# Substitutions in a nanobody designed against RelE

The target is the addiction module toxin RelE from Bacillales.

Target sequence, possibly one domain of the protein: MLPQSKITYSPAAVDDFDEIFSYISANDISAADKQLQKLDHHLSKLAEFPEMGSVLSEDDYTLVQRGYRFIVVSPYLIFYRIIRSNVIIHRILHGRRDYLRELFGSYD

Starting nanobody, numbered sequentially rather than by an antibody scheme: QVQLVESGGGLVQPRGSLRLSCAASGFTFSRANMSWYRQAPGKEREMVSTIFSRSGTKNYSDSVKGRFTISRDNAKNTVYLHMNSLKPEDTAVYYCNAMSGGYRPWGQGTQVTVSS

The predicted pose of the binder on its target:
């Protein structure tokens, strides 16, 4: 059995999760359940293979040095880092938004 | 060790009421979103209600809206499902489920039977 990394949500990721799933379940609780099953599947894989996500390769040295990665759980992107073999989920954002702004605030 | 233990199920007549409880241990309950699911014989398990920890938002499936109420007591690490106006189609094993930090534990379930 392969070792599994611990997955932890940052406070911002908890807020993102609550906003997303509260909205979906208010409209269609079955759709929310299906999205949760997709999330469970991808997080299970991420725990087993933490380096599977794409690395962020923007020009900002801070991003590169901090080791941000992401996976796609359509239609969302899940941004995370690996810290001492733990997976820290930082943000859960919809689609192809300006994720630099969403991750780090005002990069105008 | 993470545990969710459902209780309060039983046999009830149509239009009766039941309160299900789910006692939680082994994780930070106050930060967990809690859900009730049910599975009738030969059917897929379905989510019937959810309660979000931070917002307190409660959502219900169309089949139970107006009849079921979800609530939680963080001091007792317990989530409840208050079921009123029960119908034979509510007959199922009811499960609670928690969502805490990427972890989604399940209970063993409690049987609710609504007989004519």

All structures and binding effects described here come from prediction, not measurement.

## F52Q

Phe52, in the binder's CDR2, rests against Phe21 and Ser22 on a target helix. F52Q, when placed in the starting design, is predicted to leave binding about where it was. The glutamine only grazes target Asp18, Phe21, Ser22 and Ser25. Since the packing fades at no evident cost, an aromatic ring seems dispensable here. The starting design remains the running best.

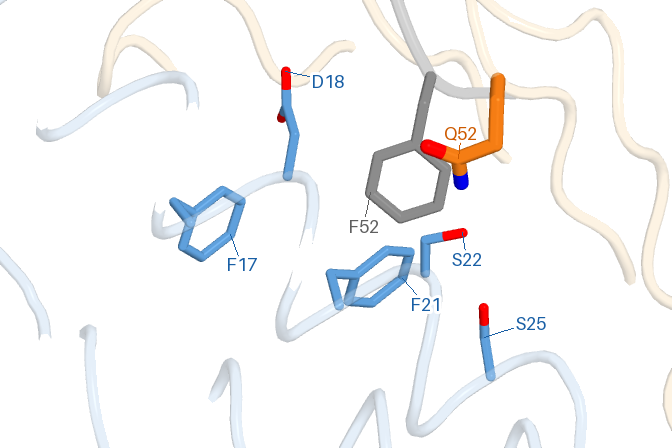
F52Q, with the old side chain in gray, the new one in orange, and target residues including Phe21 and Ser22 in blue. Here and below, any dashes link polar atoms that lie close in one sampled model; the discussion ignores those that don't recur across predictions.

## N59Y

The binder's Asn59, also in CDR2, lies against target Ser25 and hydrogen-bonds to it. With N59Y, the predicted association seems to hold. Tyrosine hydrogen-bonds to target Ser22 instead and covers Ser25 and Ala26. The longer side chain apparently trades one polar partner for a similar one, and asparagine stays.

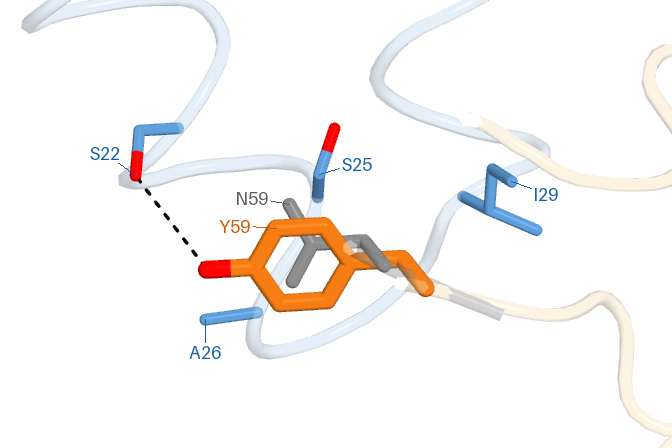
N59Y beside target Ser22, Ser25, Ala26 and Ile29.

## G102P

The next change is G102P, in CDR3, where the binder's glycine just brushes Tyr9 on a target strand. The predicted hold on the target is tighter. Proline itself only skims target Ile7, but in CDR2, Ser55 gains a hydrogen bond to target Asp18 and Thr57 settles against target Ser22. Proline restricts a backbone that glycine leaves flexible, so the benefit may come from a better-organized loop. This variant becomes the running best.

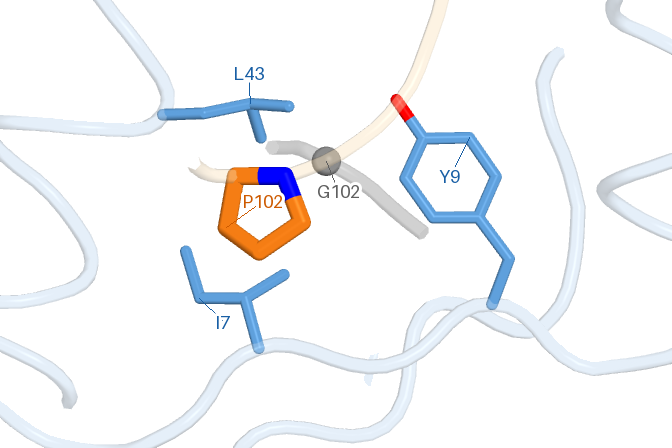
G102P near target Ile7, Tyr9 and Leu43.

## S55G and P102Y

These substitutions replace the binder's Ser55, hydrogen-bonded to target Asp18, and Pro102, lightly touching target Ile7. Placed in the running best, they shift predicted binding unfavorably. Tyr102 meets target Val14, while Gly55 has no lasting contact. Binder Asn33 and Asn59 gain hydrogen bonds, but Phe52 and Thr57 lose some packing. Both substitutions free the backbone, a plausible cost that cannot be assigned to either alone. Neither is kept.

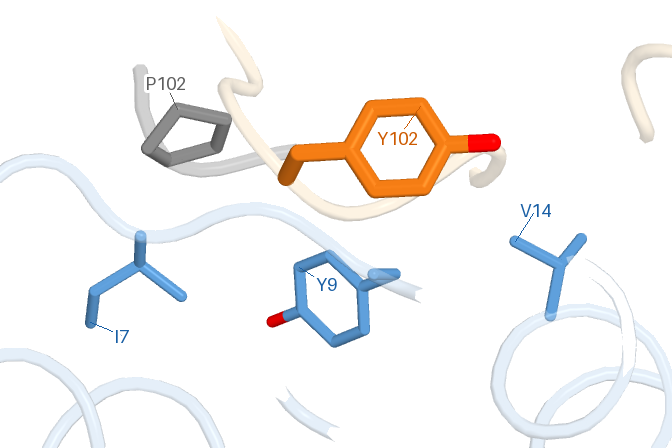
P102Y near target Ile7, Tyr9 and Val14.

## N59W and S100V

In the running best, Asn59 lies against target Ser25 and Ala26, and Ser100 of CDR3 against target Phe17. With N59W and S100V, the modelled association seems to deteriorate sharply. The binder moves: Trp59 reaches target Ile29, Val100 only grazes target Val14 and Asp18, and binder Phe52 loses its packing against Asp18 and Ser22. Either the large indole or the branched valine may fit the original arrangement poorly. Both are dropped.

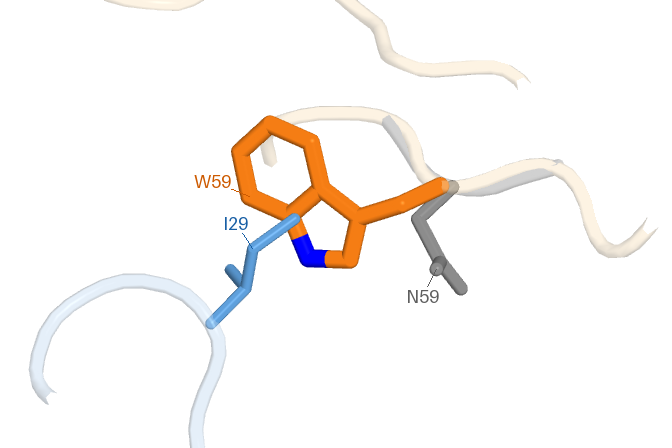
N59W beside target Ile29, with the old binder laid onto the new pose.

## F52W

F52W enlarges a binder ring that now contacts target Asp18, Phe21 and Ser22. The predicted hold is neither tighter nor looser. Tryptophan covers Phe21, Ser22 and Ser25, and binder Asn33 replaces Ser55 as a hydrogen-bond partner of Asp18. The site seems to have room for a bigger ring without rewarding it, so the running best is unchanged.

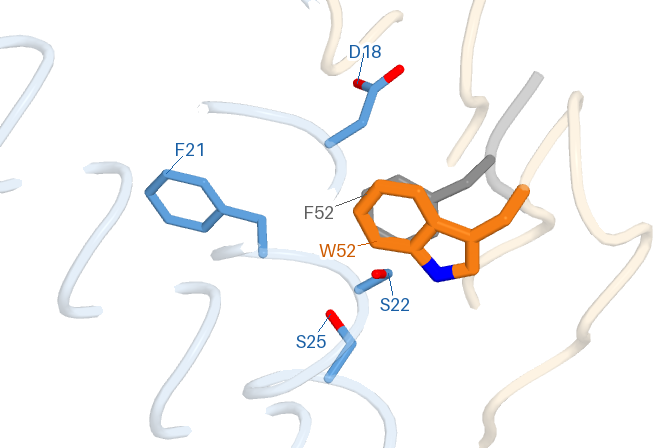
F52W against target Asp18, Phe21, Ser22 and Ser25.

## N33R and T57L

The binder's Asn33, in CDR1, makes glancing contact with target Phe17 and Asp18, while Thr57 rests on target Ser22. N33R and T57L together shift predicted binding strongly for the worse. Arg33 forms a salt bridge with Asp18 and lies along target Phe21, but Leu57 scarcely reaches Ser22 and binder Ser55 loses its bond to Asp18. The contacts do not explain so large a setback, although confining a long, charged side chain may cost more than its salt bridge returns. The pair is discarded.

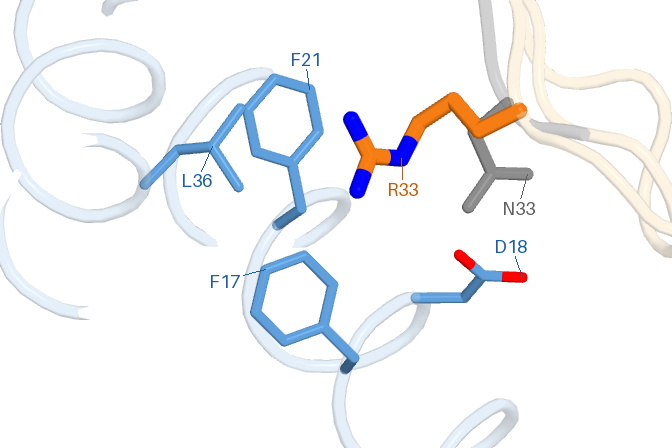
N33R among target Phe17, Asp18, Phe21 and Leu36.

## N59Q

This substitution lengthens the binder's Asn59, which contacts target Ser25 and Ala26, by a methylene group. With N59Q, the predicted association seems to deteriorate. Glutamine keeps Ser25 but not Ala26, and binder Ser55 and Thr57 lose their contacts. Length alone is an unlikely cause, since tyrosine is tolerated in the starting design. A flexible chain may sit less well here than a short amide or a flat ring. Asn59 is retained.

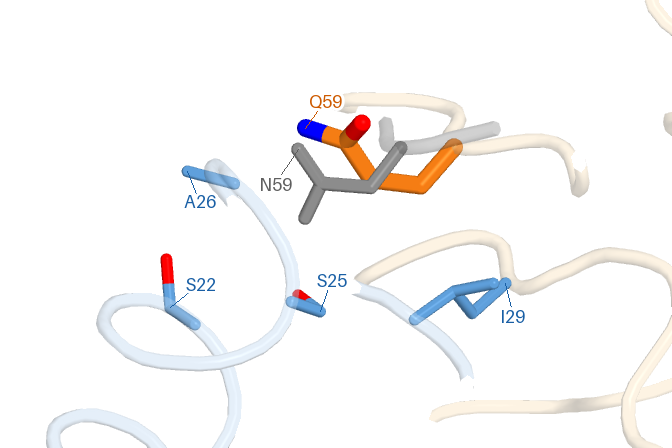
N59Q beside target Ser22, Ser25, Ala26 and Ile29.

## F52H

F52H puts a smaller, polar ring where the binder's phenylalanine meets target Asp18, Phe21 and Ser22. The computed hold is essentially the same. In a somewhat altered orientation, histidine stays against Phe21 and Ser22 and hydrogen-bonds to Ser22 and Ser25. These bonds may simply replace ones the serines would make with water, and contacts lost at binder Ser55, Thr57 and Asn59 may offset them. The variant is not adopted.

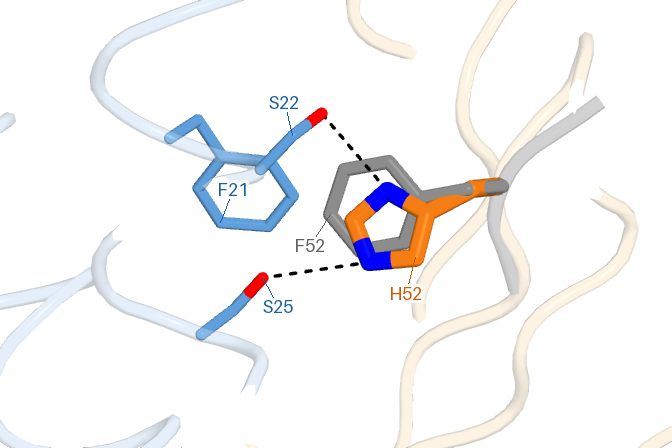
F52H with target Phe21, Ser22 and Ser25, the old binder laid onto the new pose.

## T50Q and R54H

In CDR2, Thr50 contacts target Ile29, while Arg54 forms a salt bridge with target Asp15 and a backbone hydrogen bond to target Asp18. T50Q and R54H, when placed in the running best, shift predicted binding very unfavorably. The binder docks differently, with Gln50 hydrogen-bonded to Asp18 and His54 only just reaching Asp15. Histidine is shorter than arginine and mostly uncharged, so the missing salt bridge is a likely contributor, though Gln50 may share the blame. Neither is carried forward.

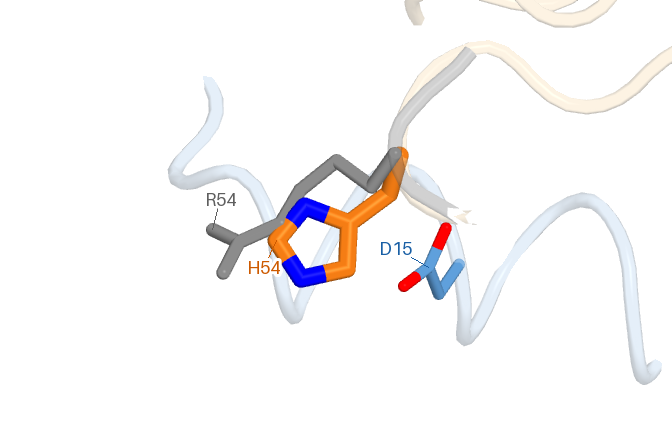
R54H near target Asp15, with the old binder laid onto the new pose.

## R54D

Here the charge of the binder's Arg54, the partner of target Asp15 and Asp18, is reversed. With R54D, the predicted association seems to weaken. Asp54 finds no stable contact, the binder repositions, and its Phe52, Ser55 and Thr57 all give up interactions. A carboxylate cannot pair with these aspartates and is probably repelled by them. Arginine stays.

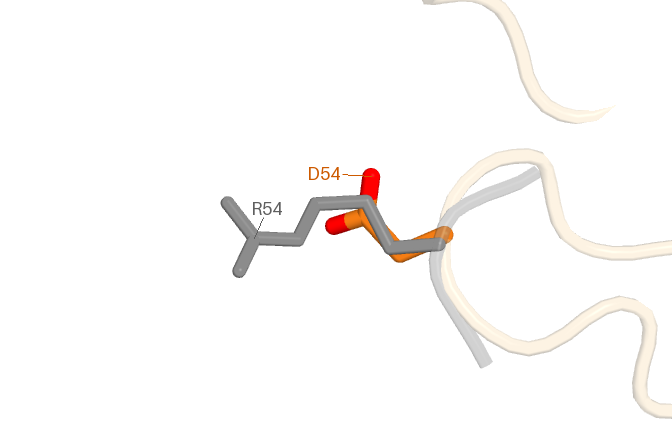
R54D, with the old binder laid onto the new pose and no target residue close enough to draw.

## R54Y

R54Y offers an aromatic ring and a hydroxyl in place of the binder arginine that engages target Asp15 and Asp18. The predicted hold is far looser. No reliable bound arrangement emerges, so the tyrosine's contacts cannot be described. Loss of the positive charge may be compounded by a rigid, bulky side chain. The running best stands.

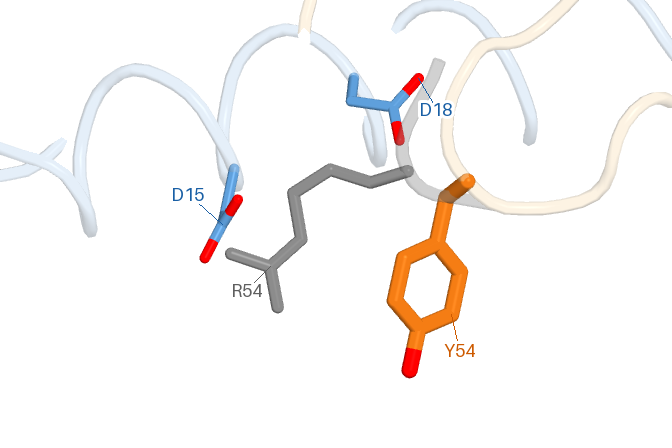
R54Y with target Asp15 and Asp18.

## R54L

Leucine is an aliphatic replacement for the binder's Arg54 opposite target Asp15 and Asp18. R54L, when placed in the running best, shifts modelled binding unfavorably. Leu54 makes no persistent contact, and the binder moves, losing the same neighboring interactions as with aspartate. That a neutral residue fares like an acidic one suggests that losing arginine matters more than adding repulsion. Leucine is not kept.

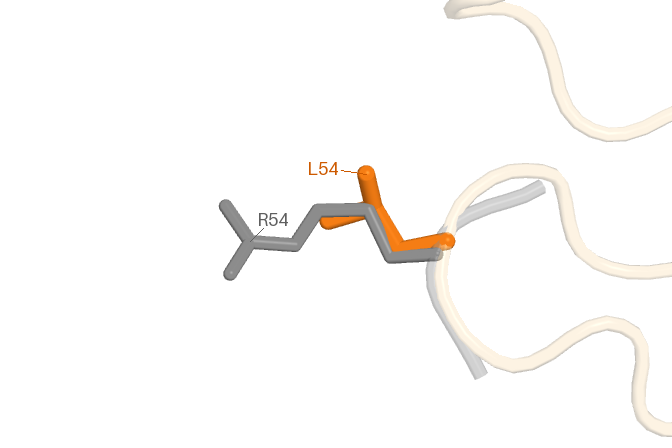
R54L, with the old binder laid onto the new pose and no target residue within drawing range.

## F52L and G56N

The binder's Phe52 contacts target Asp18, Phe21 and Ser22, whereas nearby Gly56 has no regular partner. With F52L and G56N, the predicted association seems to improve. Leu52 keeps Phe21 and Ser22, and Asn56 stays clear of the target. The binder resettles so that its Met47 and Thr50 meet Phe21 and its Asn59 hydrogen-bonds to the backbone of target Ser25, while Ser55 and Thr57 let go.

Leucine may allow a closer fit around Phe21, or asparagine may steady the CDR2 turn. The two are not separated, and similar contact changes accompany R54L, so contacts alone do not explain the gain. Both substitutions join Pro102 in the running best.

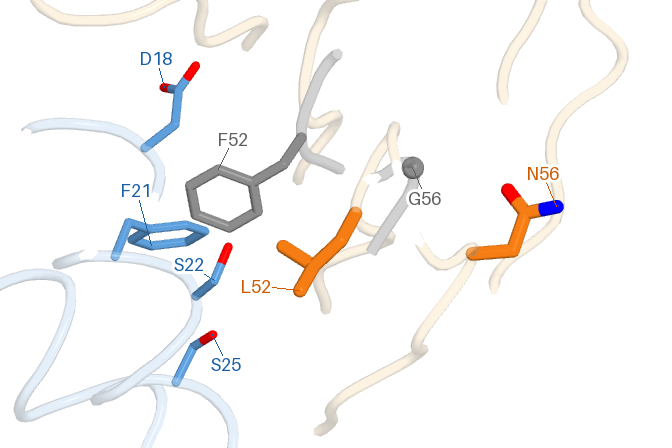
F52L and G56N, with target Asp18, Phe21, Ser22 and Ser25.

## P102Y and R104N

In CDR3, Pro102 now nestles against target Tyr9, Val14 and Phe17, and Arg104 lies along target Leu36 and forms a salt bridge with Asp40. The change is P102Y with R104N, and the predicted hold is much looser. Tyr102 only brushes Asp40, Asn104 has no dependable contact, and the displaced binder loses the link between its framework Tyr37 and target Asp33. Removing a hydrophobic contact and a charge pair together probably unseats the loop. Both substitutions are discarded.

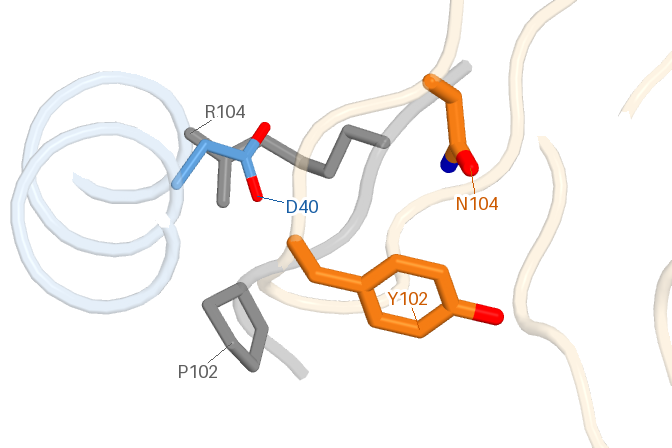
P102Y and R104N near target Asp40, with the old binder laid onto the new pose.

## T50Y and N59I

The binder's Thr50 now rests on target Phe21, while Asn59 bonds to the backbone of target Ser25 and contacts Ile29. T50Y and N59I, when placed in the running best, shift predicted binding steeply downward. The complex has no trustworthy modelled arrangement. Tyrosine may crowd Phe21, and isoleucine's side chain cannot hydrogen-bond, but their shares are unknown. The running best is unchanged.

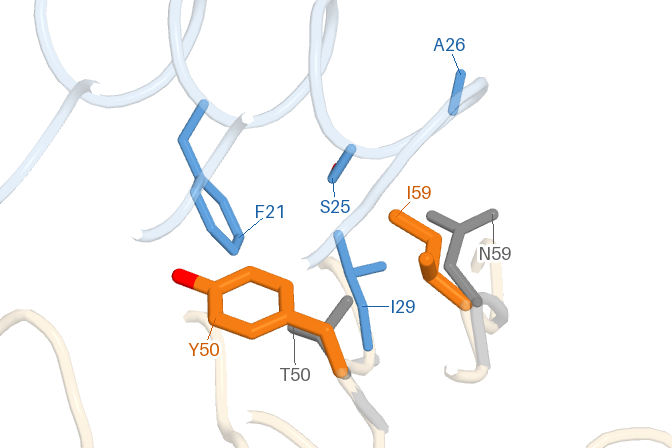
T50Y and N59I with target Phe21, Ser25, Ala26 and Ile29, the variant laid onto the earlier design's pose.

## P102G and R104N

This variant restores the binder's original glycine in place of Pro102, which contacts target Tyr9, Val14 and Phe17, and again replaces Arg104, the partner of target Leu36 and Asp40. With P102G and R104N, the predicted association seems to deteriorate greatly. Gly102 makes only faint contacts, Asn104 none that last, and binder Gly101 loses its backbone hydrogen bond to target Asp18 as the complex rearranges. The shared R104N is a suspect in both this and the tyrosine variant, but each also removes the proline. Neither substitution is kept.

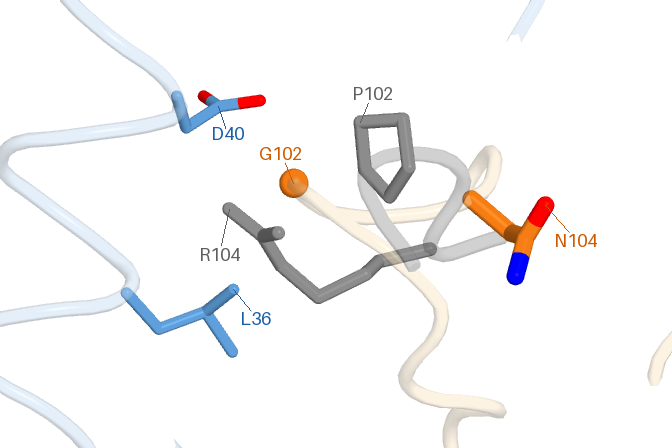
P102G and R104N near target Leu36 and Asp40, with the old binder laid onto the new pose.

## K58T

K58T shortens and neutralizes a CDR2 lysine that has no consistent contact with the target. The predicted hold is about the same. Threonine also stays out of the interface, which probably explains the indifference. Lys58 remains.

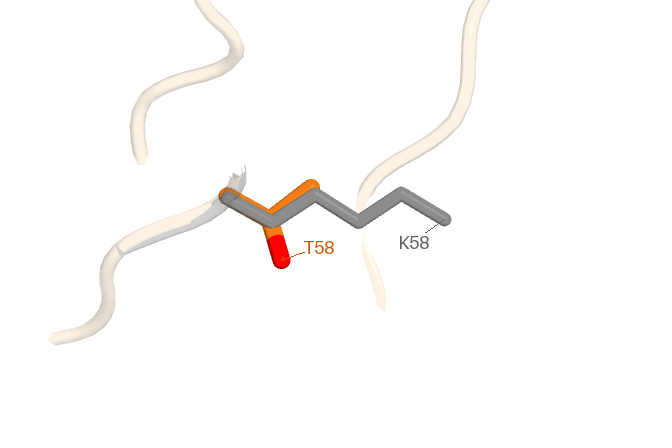
K58T, with no target residue near enough to be drawn.

## S100G

The binder's Ser100 touches target Val14 and Asp18 only lightly. S100G, when placed in the running best, shifts predicted binding very unfavorably. Gly100 makes a backbone hydrogen bond to target Tyr9, but the binder moves, its Gly101 releases Asp18 and its Ser61 leaves target Ile29. Serine may help define the shape of CDR3, which would also fit the poor prediction for the variant containing valine here. Serine is retained.

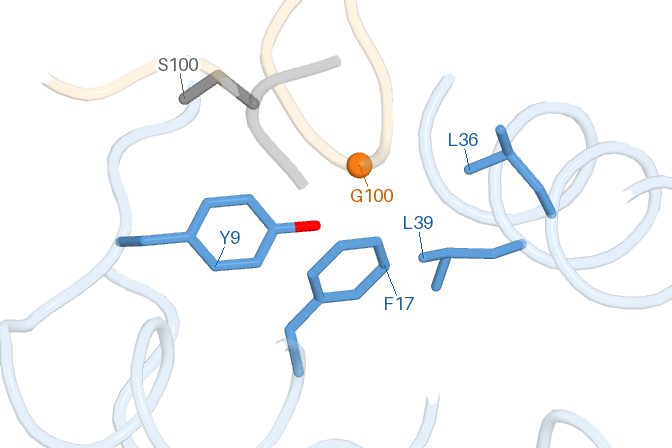
S100G with target Tyr9, Phe17, Leu36 and Leu39, the old binder laid onto the new pose.

## The resulting design

The best design overall carries F52L, G56N and G102P: QVQLVESGGGLVQPRGSLRLSCAASGFTFSRANMSWYRQAPGKEREMVSTILSRSNTKNYSDSVKGRFTISRDNAKNTVYLHMNSLKPEDTAVYYCNAMSGPYRPWGQGTQVTVSS

It is predicted to bind far better than the starting nanobody, and its modelled interface is moderately confident.

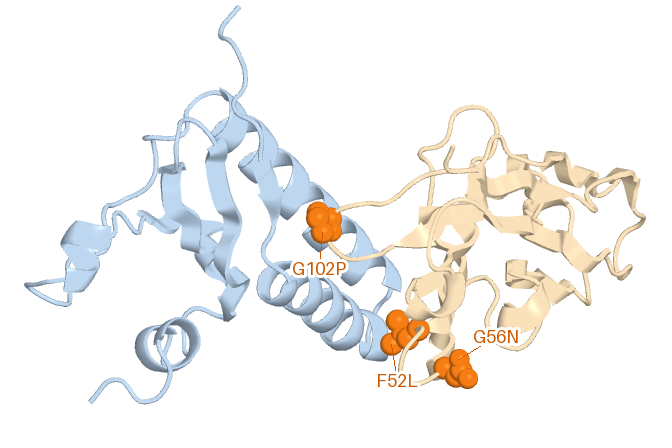
The whole final complex, with the target pale blue, the binder pale orange and the side chains that differ from the start as orange spheres.

## What the predictions favor against RelE

The predictions favor modestly sized, largely nonpolar side chains over the target's helical face. Binder Met47, Thr50, Leu52 and Met99 surround target Phe21, with Met99 also reaching Phe17 and Leu36, while binder Met47, Asn59 and Ser61 cover target Ile29. Position 52 accepts varied chemistry, and leucine there accompanies a predicted gain when paired with Asn56.

The target's aspartates call for hydrogen-bond donors or positive charge. Binder Tyr37 engages Asp33, the Gly101 backbone engages Asp18, and Arg104 pairs with Asp40. Arginine is also preferred at binder position 54, although its salt bridge to Asp15 is not among the final design's main contacts and its replacements were tested only in an earlier design.

Loop shape appears to matter as much as direct contact. The predictions favor Pro102 against target Tyr9, Val14 and Phe17, serine at position 100, and asparagine at position 59 beside target Ser25. They argue against Gly100, Gln59, and acidic or hydrophobic replacements for Arg54. Larger residues at 33 and 50 and the loss of Arg104 also look unfavorable, though only as parts of paired substitutions. A new hydrogen bond or salt bridge is not enough in itself, since several variants gain one and are still predicted to bind less well.